# Reshaping a minibinder against a putative pre-16S rRNA nuclease

A tryptophan on one of the target's helices borders a site of strands and loops dotted with arginines. The target is a putative pre-16S rRNA nuclease from Pseudomonadota, possibly a single domain of it, and the binder is a helical protein of 87 residues.

Target sequence: MPASAPRPRTVLAFDYGSVRIGVAVGSELTGSARPLATLAGRDWTAIGRLIDEWRPDACVVGVPRHADGSESETTRGALRFARQLDGRYGLPVATHDERLSSYAAAGRLAAAPASRRRSGPGLDAAAAALILESWFATVRNDPPCNSTPNA

Starting binder: MSEKERRVKRDAKIFVDHMKIQLEALREIPNLDPKIVEEIIGTHMENNRKLRKLGASEEDLKKIMDVLEEYLDFLEKVYREAKKRSQ

All structures and outcomes here come from computation, not experiment. Each trial makes replacements in the parent sequence, meaning the best design so far, and is compared with it. Replaced residues lie in the binder's first helix unless noted.

## Trial 1: Lys13→His and His18→Glu

Problem: Are Lys13→His and His18→Glu together likely to strengthen binding?

Solution: No, they probably weaken it greatly. In the parent sequence, Lys13 rests against target Trp54, while His18 touches target Ser32 and hydrogen-bonds to the backbone of Ala33. The variant cannot be placed reliably, and either replacement could be responsible.

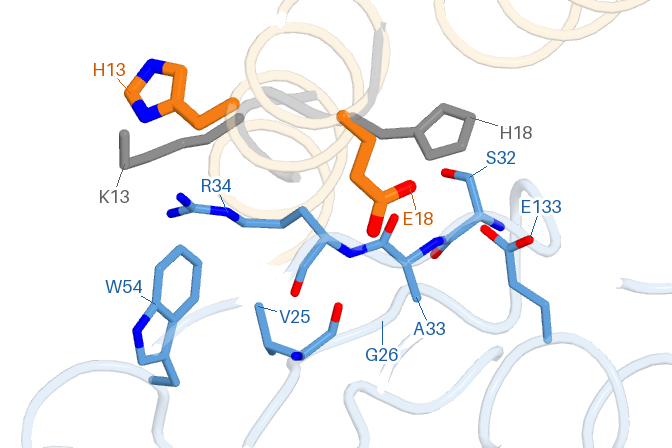
His18→Glu and Lys13→His, overlaid on the parent's pose near target Ala33 and Trp54, with old side chains gray, new ones orange and target residues blue. Dashes in these pictures mark polar contacts in a single prediction; only those that persist from model to model count as bonds in the text.

## Trial 2: Arg7→Tyr

Problem: Is the Arg7→Tyr variant predicted to outperform the parent sequence?

Solution: No, it is predicted to fall far short. Binder Arg7 forms a salt bridge with target Asp57, which neutral tyrosine cannot reproduce. No dependable binding mode emerges, perhaps because this parent relies on that charge pair.

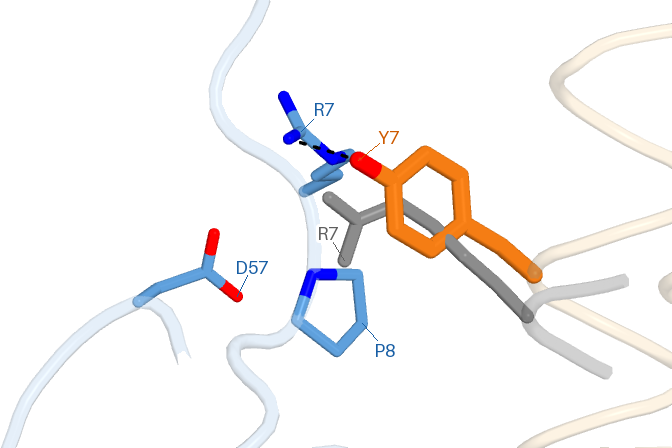
Arg7→Tyr beside target Arg7, Pro8 and Asp57.

## Trial 3: Ile21→Phe

Problem: Plainly put, should we expect Ile21→Phe to help or harm binding?

Solution: It helps, in the model. Both side chains lie against target Pro35, but a flat aromatic ring plausibly covers the proline better. Phe21 is carried forward.

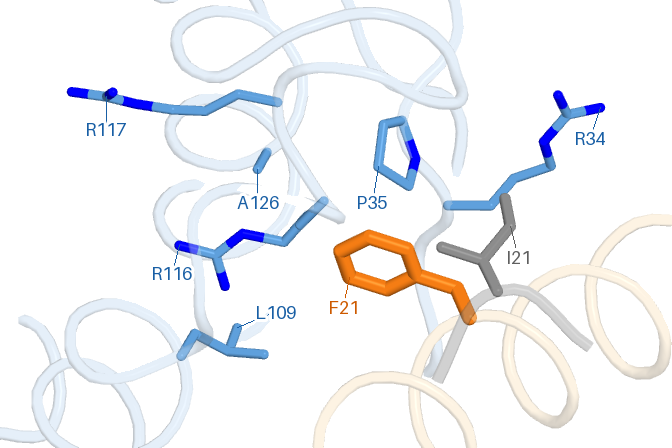
Ile21→Phe near target Pro35 and Ala126.

## Trial 4: Ile14→Gln and Leu54→Asn

Problem: True or false: with Ile14→Gln and Leu54→Asn, predicted binding falls below that of the parent sequence.

Solution: True, and by a wide margin. Ile14 nestles against target Val25, Gly26, Ser27 and Trp54, and Leu54, in the second helix, meets target Leu29. The variant finds no convincing placement. Polar amides probably suit these largely nonpolar contacts poorly, though their effects cannot be separated.

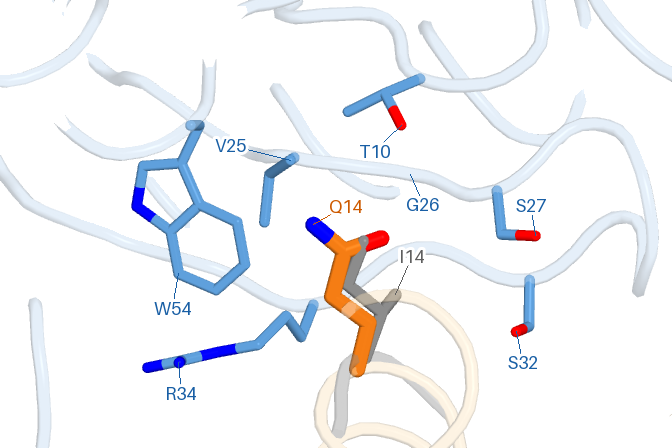
Ile14→Gln, overlaid on the parent's pose, by target Val25, Gly26, Ser27 and Trp54.

## Trial 5: Asp17→Tyr

Problem: Does the Asp17→Tyr variant show enhanced predicted affinity?

Solution: No, predicted affinity is sharply diminished. Asp17 makes a salt bridge with target Arg34. Tyrosine removes the charge and adds bulk, and the modelled complex becomes unreliable.

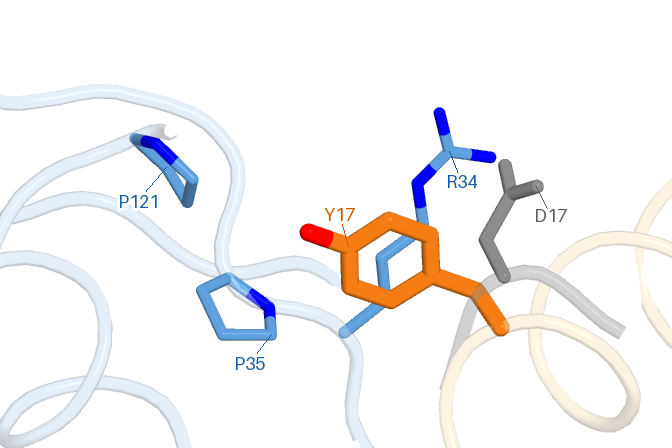
Asp17→Tyr near target Arg34 and Pro35.

## Trial 6: Asp17→Glu and His18→Gln

Problem: Are Asp17→Glu and His18→Gln likely to strengthen binding?

Solution: No, they probably weaken it severely. Asp17 pairs with target Arg34, and His18 hydrogen-bonds to the target's Ala33 backbone and, in this parent, Glu133. The replacements keep similar chemistry, yet yield no trustworthy arrangement. Reach and shape may matter at either position.

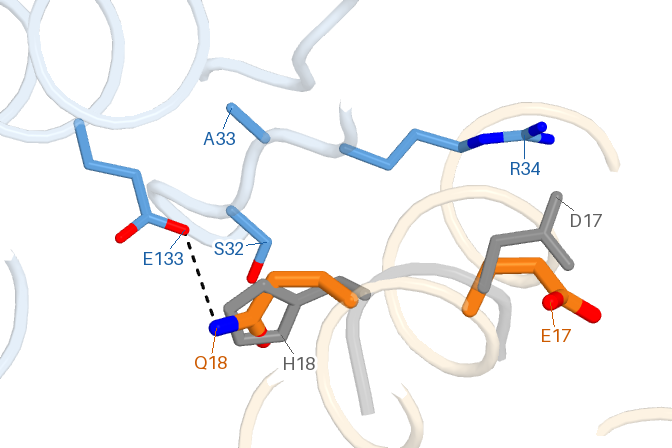
His18→Gln and Asp17→Glu near target Ala33, Arg34 and Glu133.

## Trial 7: Phe21→Tyr and Glu28→Tyr

Problem: Is the variant with Phe21→Tyr and Glu28→Tyr expected to outperform the parent sequence?

Solution: No, predicted performance is on par. Tyr21 keeps the contact with target Pro35 and adds Ala114. Glu28 only grazes target Ser115, whereas Tyr28 leans on Pro113. The added contacts bring no net gain, so the parent sequence stays.

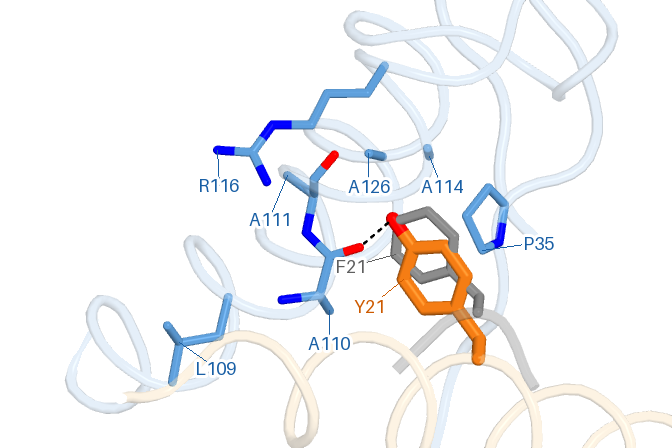
Phe21→Tyr near target Pro35 and Ala114.

## Trial 8: Lys4→Glu

Problem: Does the model say that Lys4→Glu helps or harms binding?

Solution: It is predicted to help. Lys4 has no lasting contact with the target, while Glu4 forms a salt bridge with target Arg9. Reversing the charge beside an arginine probably explains the gain. Glu4 joins the parent sequence.

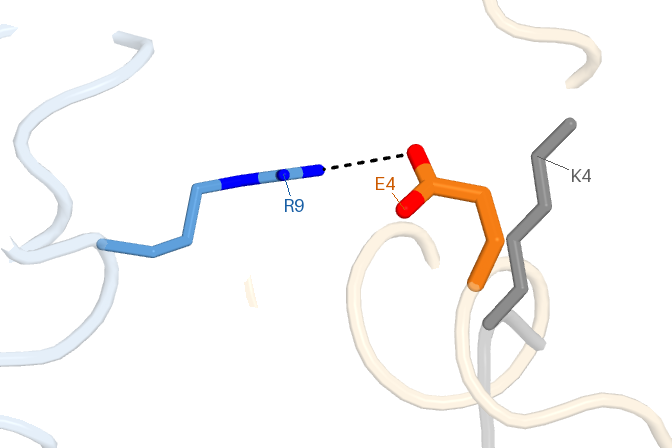
Lys4→Glu beside target Arg9.

## Trial 9: Glu4→Asp and Ile14→Leu

Problem: True or false: with Glu4→Asp and Ile14→Leu, the binder is expected to bind less well.

Solution: True, far less well in the model. The variant's position on the target is uncertain. Shorter aspartate might miss target Arg9, or leucine's different branching might fit poorly against target Val25 and Trp54. The trial cannot tell us which.

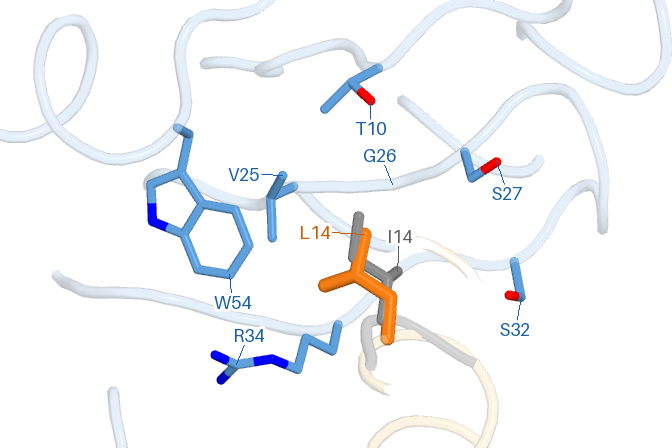
Ile14→Leu among target Val25, Gly26, Ser27 and Trp54.

## Trial 10: Arg10→Lys and Asn47→Glu

Problem: Do Arg10→Lys and Asn47→Glu enhance predicted affinity?

Solution: No, they greatly diminish it in the model. Arg10 lies along target Thr10 and Trp54, while Asn47, in the second helix, hydrogen-bonds to the backbone of target Thr30. No credible complex results. Lysine lacks arginine's flat end and glutamate lacks asparagine's hydrogen-bond donor, and either loss could matter.

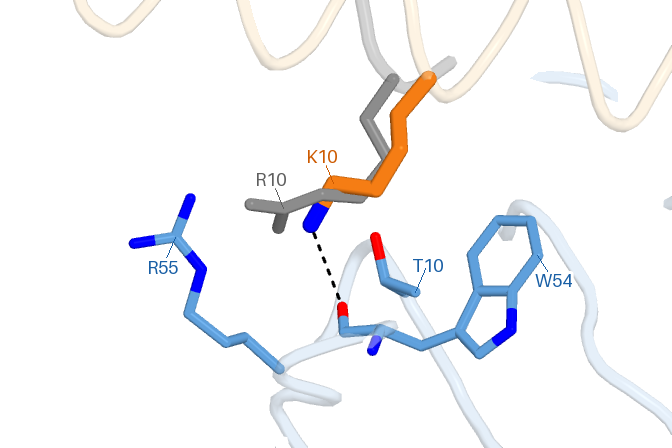
Arg10→Lys near target Thr10, Trp54 and Arg55.

## Trial 11: Phe15→Asp and His18→Phe

Problem: Are Phe15→Asp and His18→Phe likely to strengthen binding?

Solution: No, they probably weaken it drastically. Aspartate puts a charge where Phe15 covers target Thr30, and phenylalanine cannot make the hydrogen bonds of His18 to target Ala33 and Glu133. The model settles on no reliable placement, and the blame may be shared.

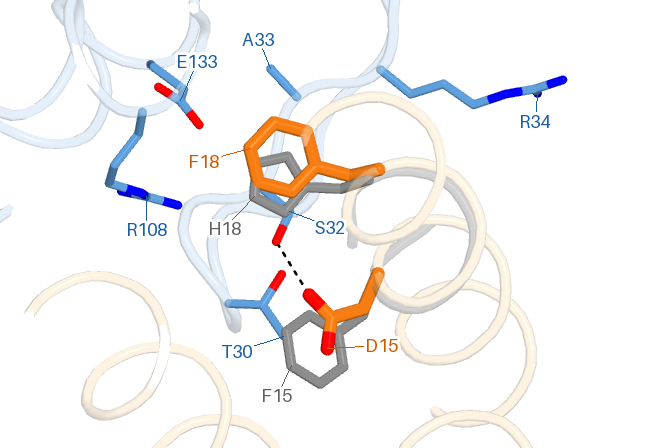
His18→Phe and Phe15→Asp near target Thr30, Ala33 and Glu133.

## Trial 12: Asp17→Ala

Problem: Is it correct that the Asp17→Ala variant is predicted to outperform the parent sequence?

Solution: Incorrect; it is predicted to underperform. Ala17 still touches target Arg34, but the salt bridge is gone. The binder shifts, and His18 no longer sits snugly against target Ala33. Since alanine adds no bulk, the charge itself seems valuable.

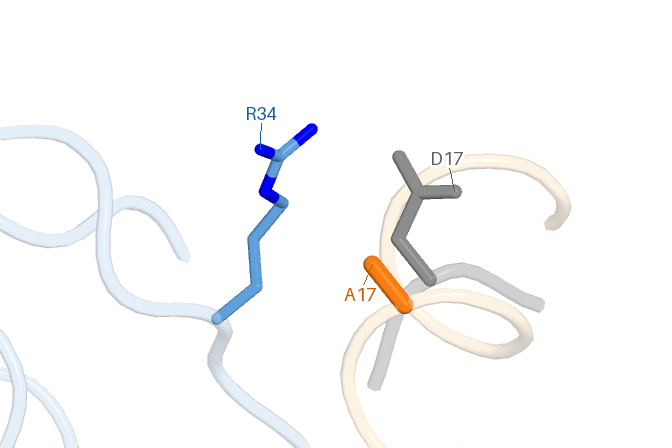
Asp17→Ala beside target Arg34.

## Trial 13: Arg7→Phe

Problem: Should Arg7→Phe be expected to help or harm binding?

Solution: It harms predicted binding badly. Binder Arg7 touches target Arg9 and pairs with Asp57, whereas Phe7 meets the target's own Arg7. The binder moves, and its Glu4 and Asp11 lose their salt bridges to target Arg9. A ring without a polar group may be unable to hold Asp57.

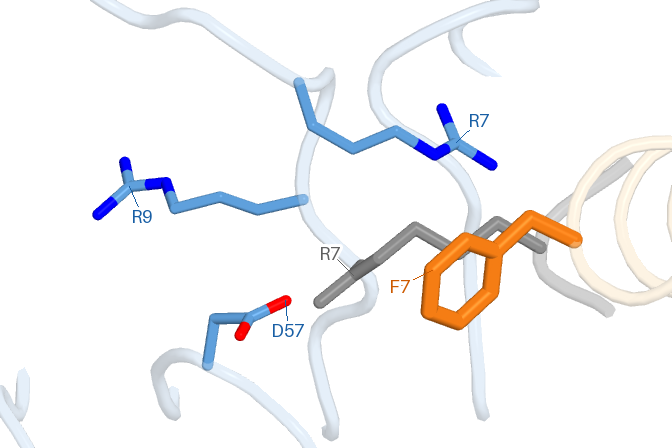
Arg7→Phe near target Arg7, Arg9 and Asp57.

## Trial 14: Arg7→Tyr and Ala25→Ile

Problem: True or false: with Arg7→Tyr and Ala25→Ile, predicted binding is weaker than the parent sequence's.

Solution: False; it is predicted to be stronger. Tyr7 lies against target Arg9 and Asp57, trading the salt bridge to Asp57 for a hydrogen bond. Ala25 merely brushes target Leu109, and Ile25 just reaches Arg117. Both replacements are carried forward.

Why does tyrosine fare differently than in trial 2? Glu4, Phe21 and Ile25 are now present and may support it, but no variant isolates the cause.

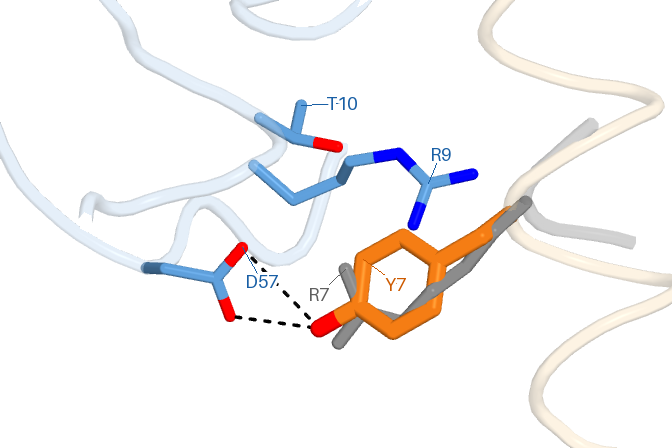
Arg7→Tyr near target Arg9 and Asp57.

## Trial 15: Asp17→Tyr

Problem: In this parent sequence, does Asp17→Tyr enhance predicted affinity?

Solution: No, predicted affinity again drops steeply. This time Tyr17 can be placed, against target Arg34 and Pro35, but that packing apparently cannot make up for the lost salt bridge.

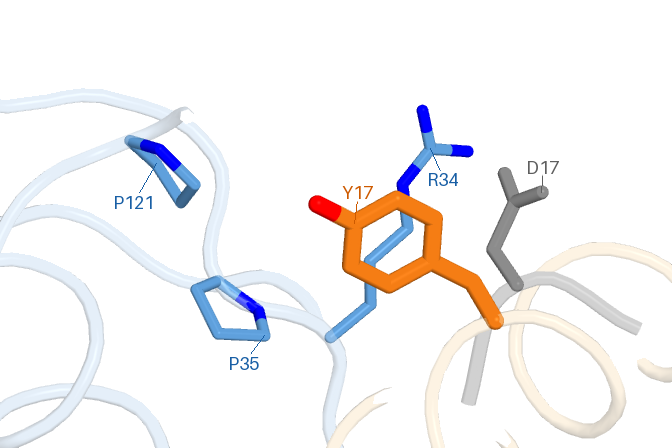
Asp17→Tyr by target Arg34 and Pro35.

## Trial 16: Phe15→Leu

Problem: Is Phe15→Leu likely to strengthen binding?

Solution: No, it is probably neutral. Leucine keeps the contact with target Thr30, although Lys50 and Leu51 in the binder's second helix lose theirs with target Leu29. A ring seems dispensable here, but the parent sequence is retained.

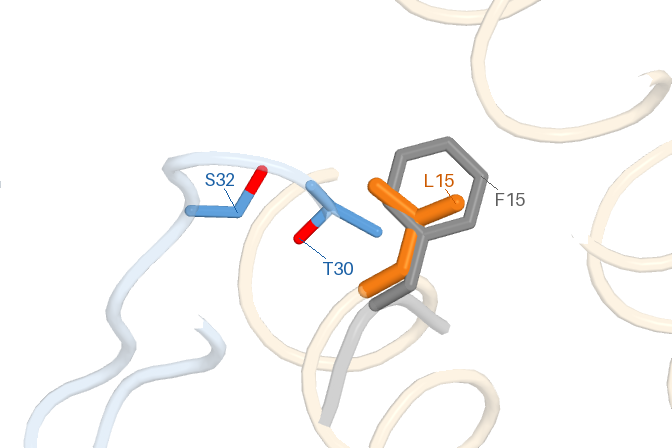
Phe15→Leu near target Thr30 and Ser32.

## Trial 17: Glu28→Leu

Problem: Is the Glu28→Leu variant predicted to outperform the parent sequence?

Solution: No, the two are on par in the model. Glu28 now rests on target Pro113, while Leu28 only skims Ala112 and Pro113. This edge position appears tolerant, and Glu28 stays.

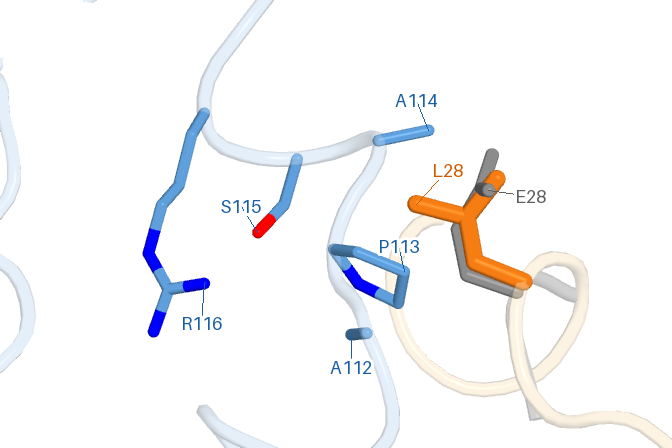
Glu28→Leu near target Ala112 and Pro113.

## The resulting design

The best design comes from trial 14 and carries Lys4→Glu, Arg7→Tyr, Ile21→Phe and Ala25→Ile. It is predicted to bind far better than the starting binder, with a confidently modelled interface.

Final binder: MSEEERYVKRDAKIFVDHMKFQLEILREIPNLDPKIVEEIIGTHMENNRKLRKLGASEEDLKKIMDVLEEYLDFLEKVYREAKKRSQ

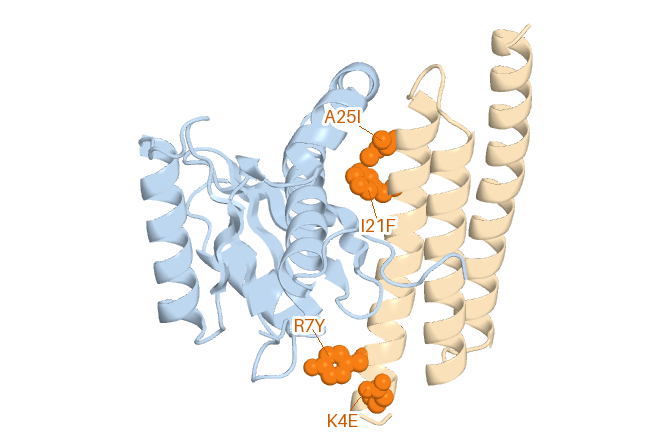
The whole final complex, with the target pale blue, the binder pale orange and side chains that differ from the start as orange spheres.

## What this target wants from a binder

The predictions favor acids facing the target's arginines: Glu4 and Asp11 at Arg9, Asp17 at Arg34, and Glu24 at Arg117. Of these, only Glu4 and Asp17 are supported by single replacements. They also favor an aromatic ring at binder position 21, over target Pro35. Position 7 suits a side chain that can hydrogen-bond to target Asp57, either arginine or, in the final setting, tyrosine.

In the middle of the interface, the predictions favor keeping binder Arg10 and Ile14 against target Trp54, His18 at target Ala33 and Glu133, and Asn47 and Leu54 on the target's Leu29–Thr30 loop. These positions change only in paired replacements, so their individual importance is uncertain. Position 15 accepts phenylalanine or leucine, and position 28 tolerates varied side chains.

The changes to avoid, by these predictions, are removing the acid at 17, placing phenylalanine at 7, and assuming that similar side chains are interchangeable in the middle of the interface.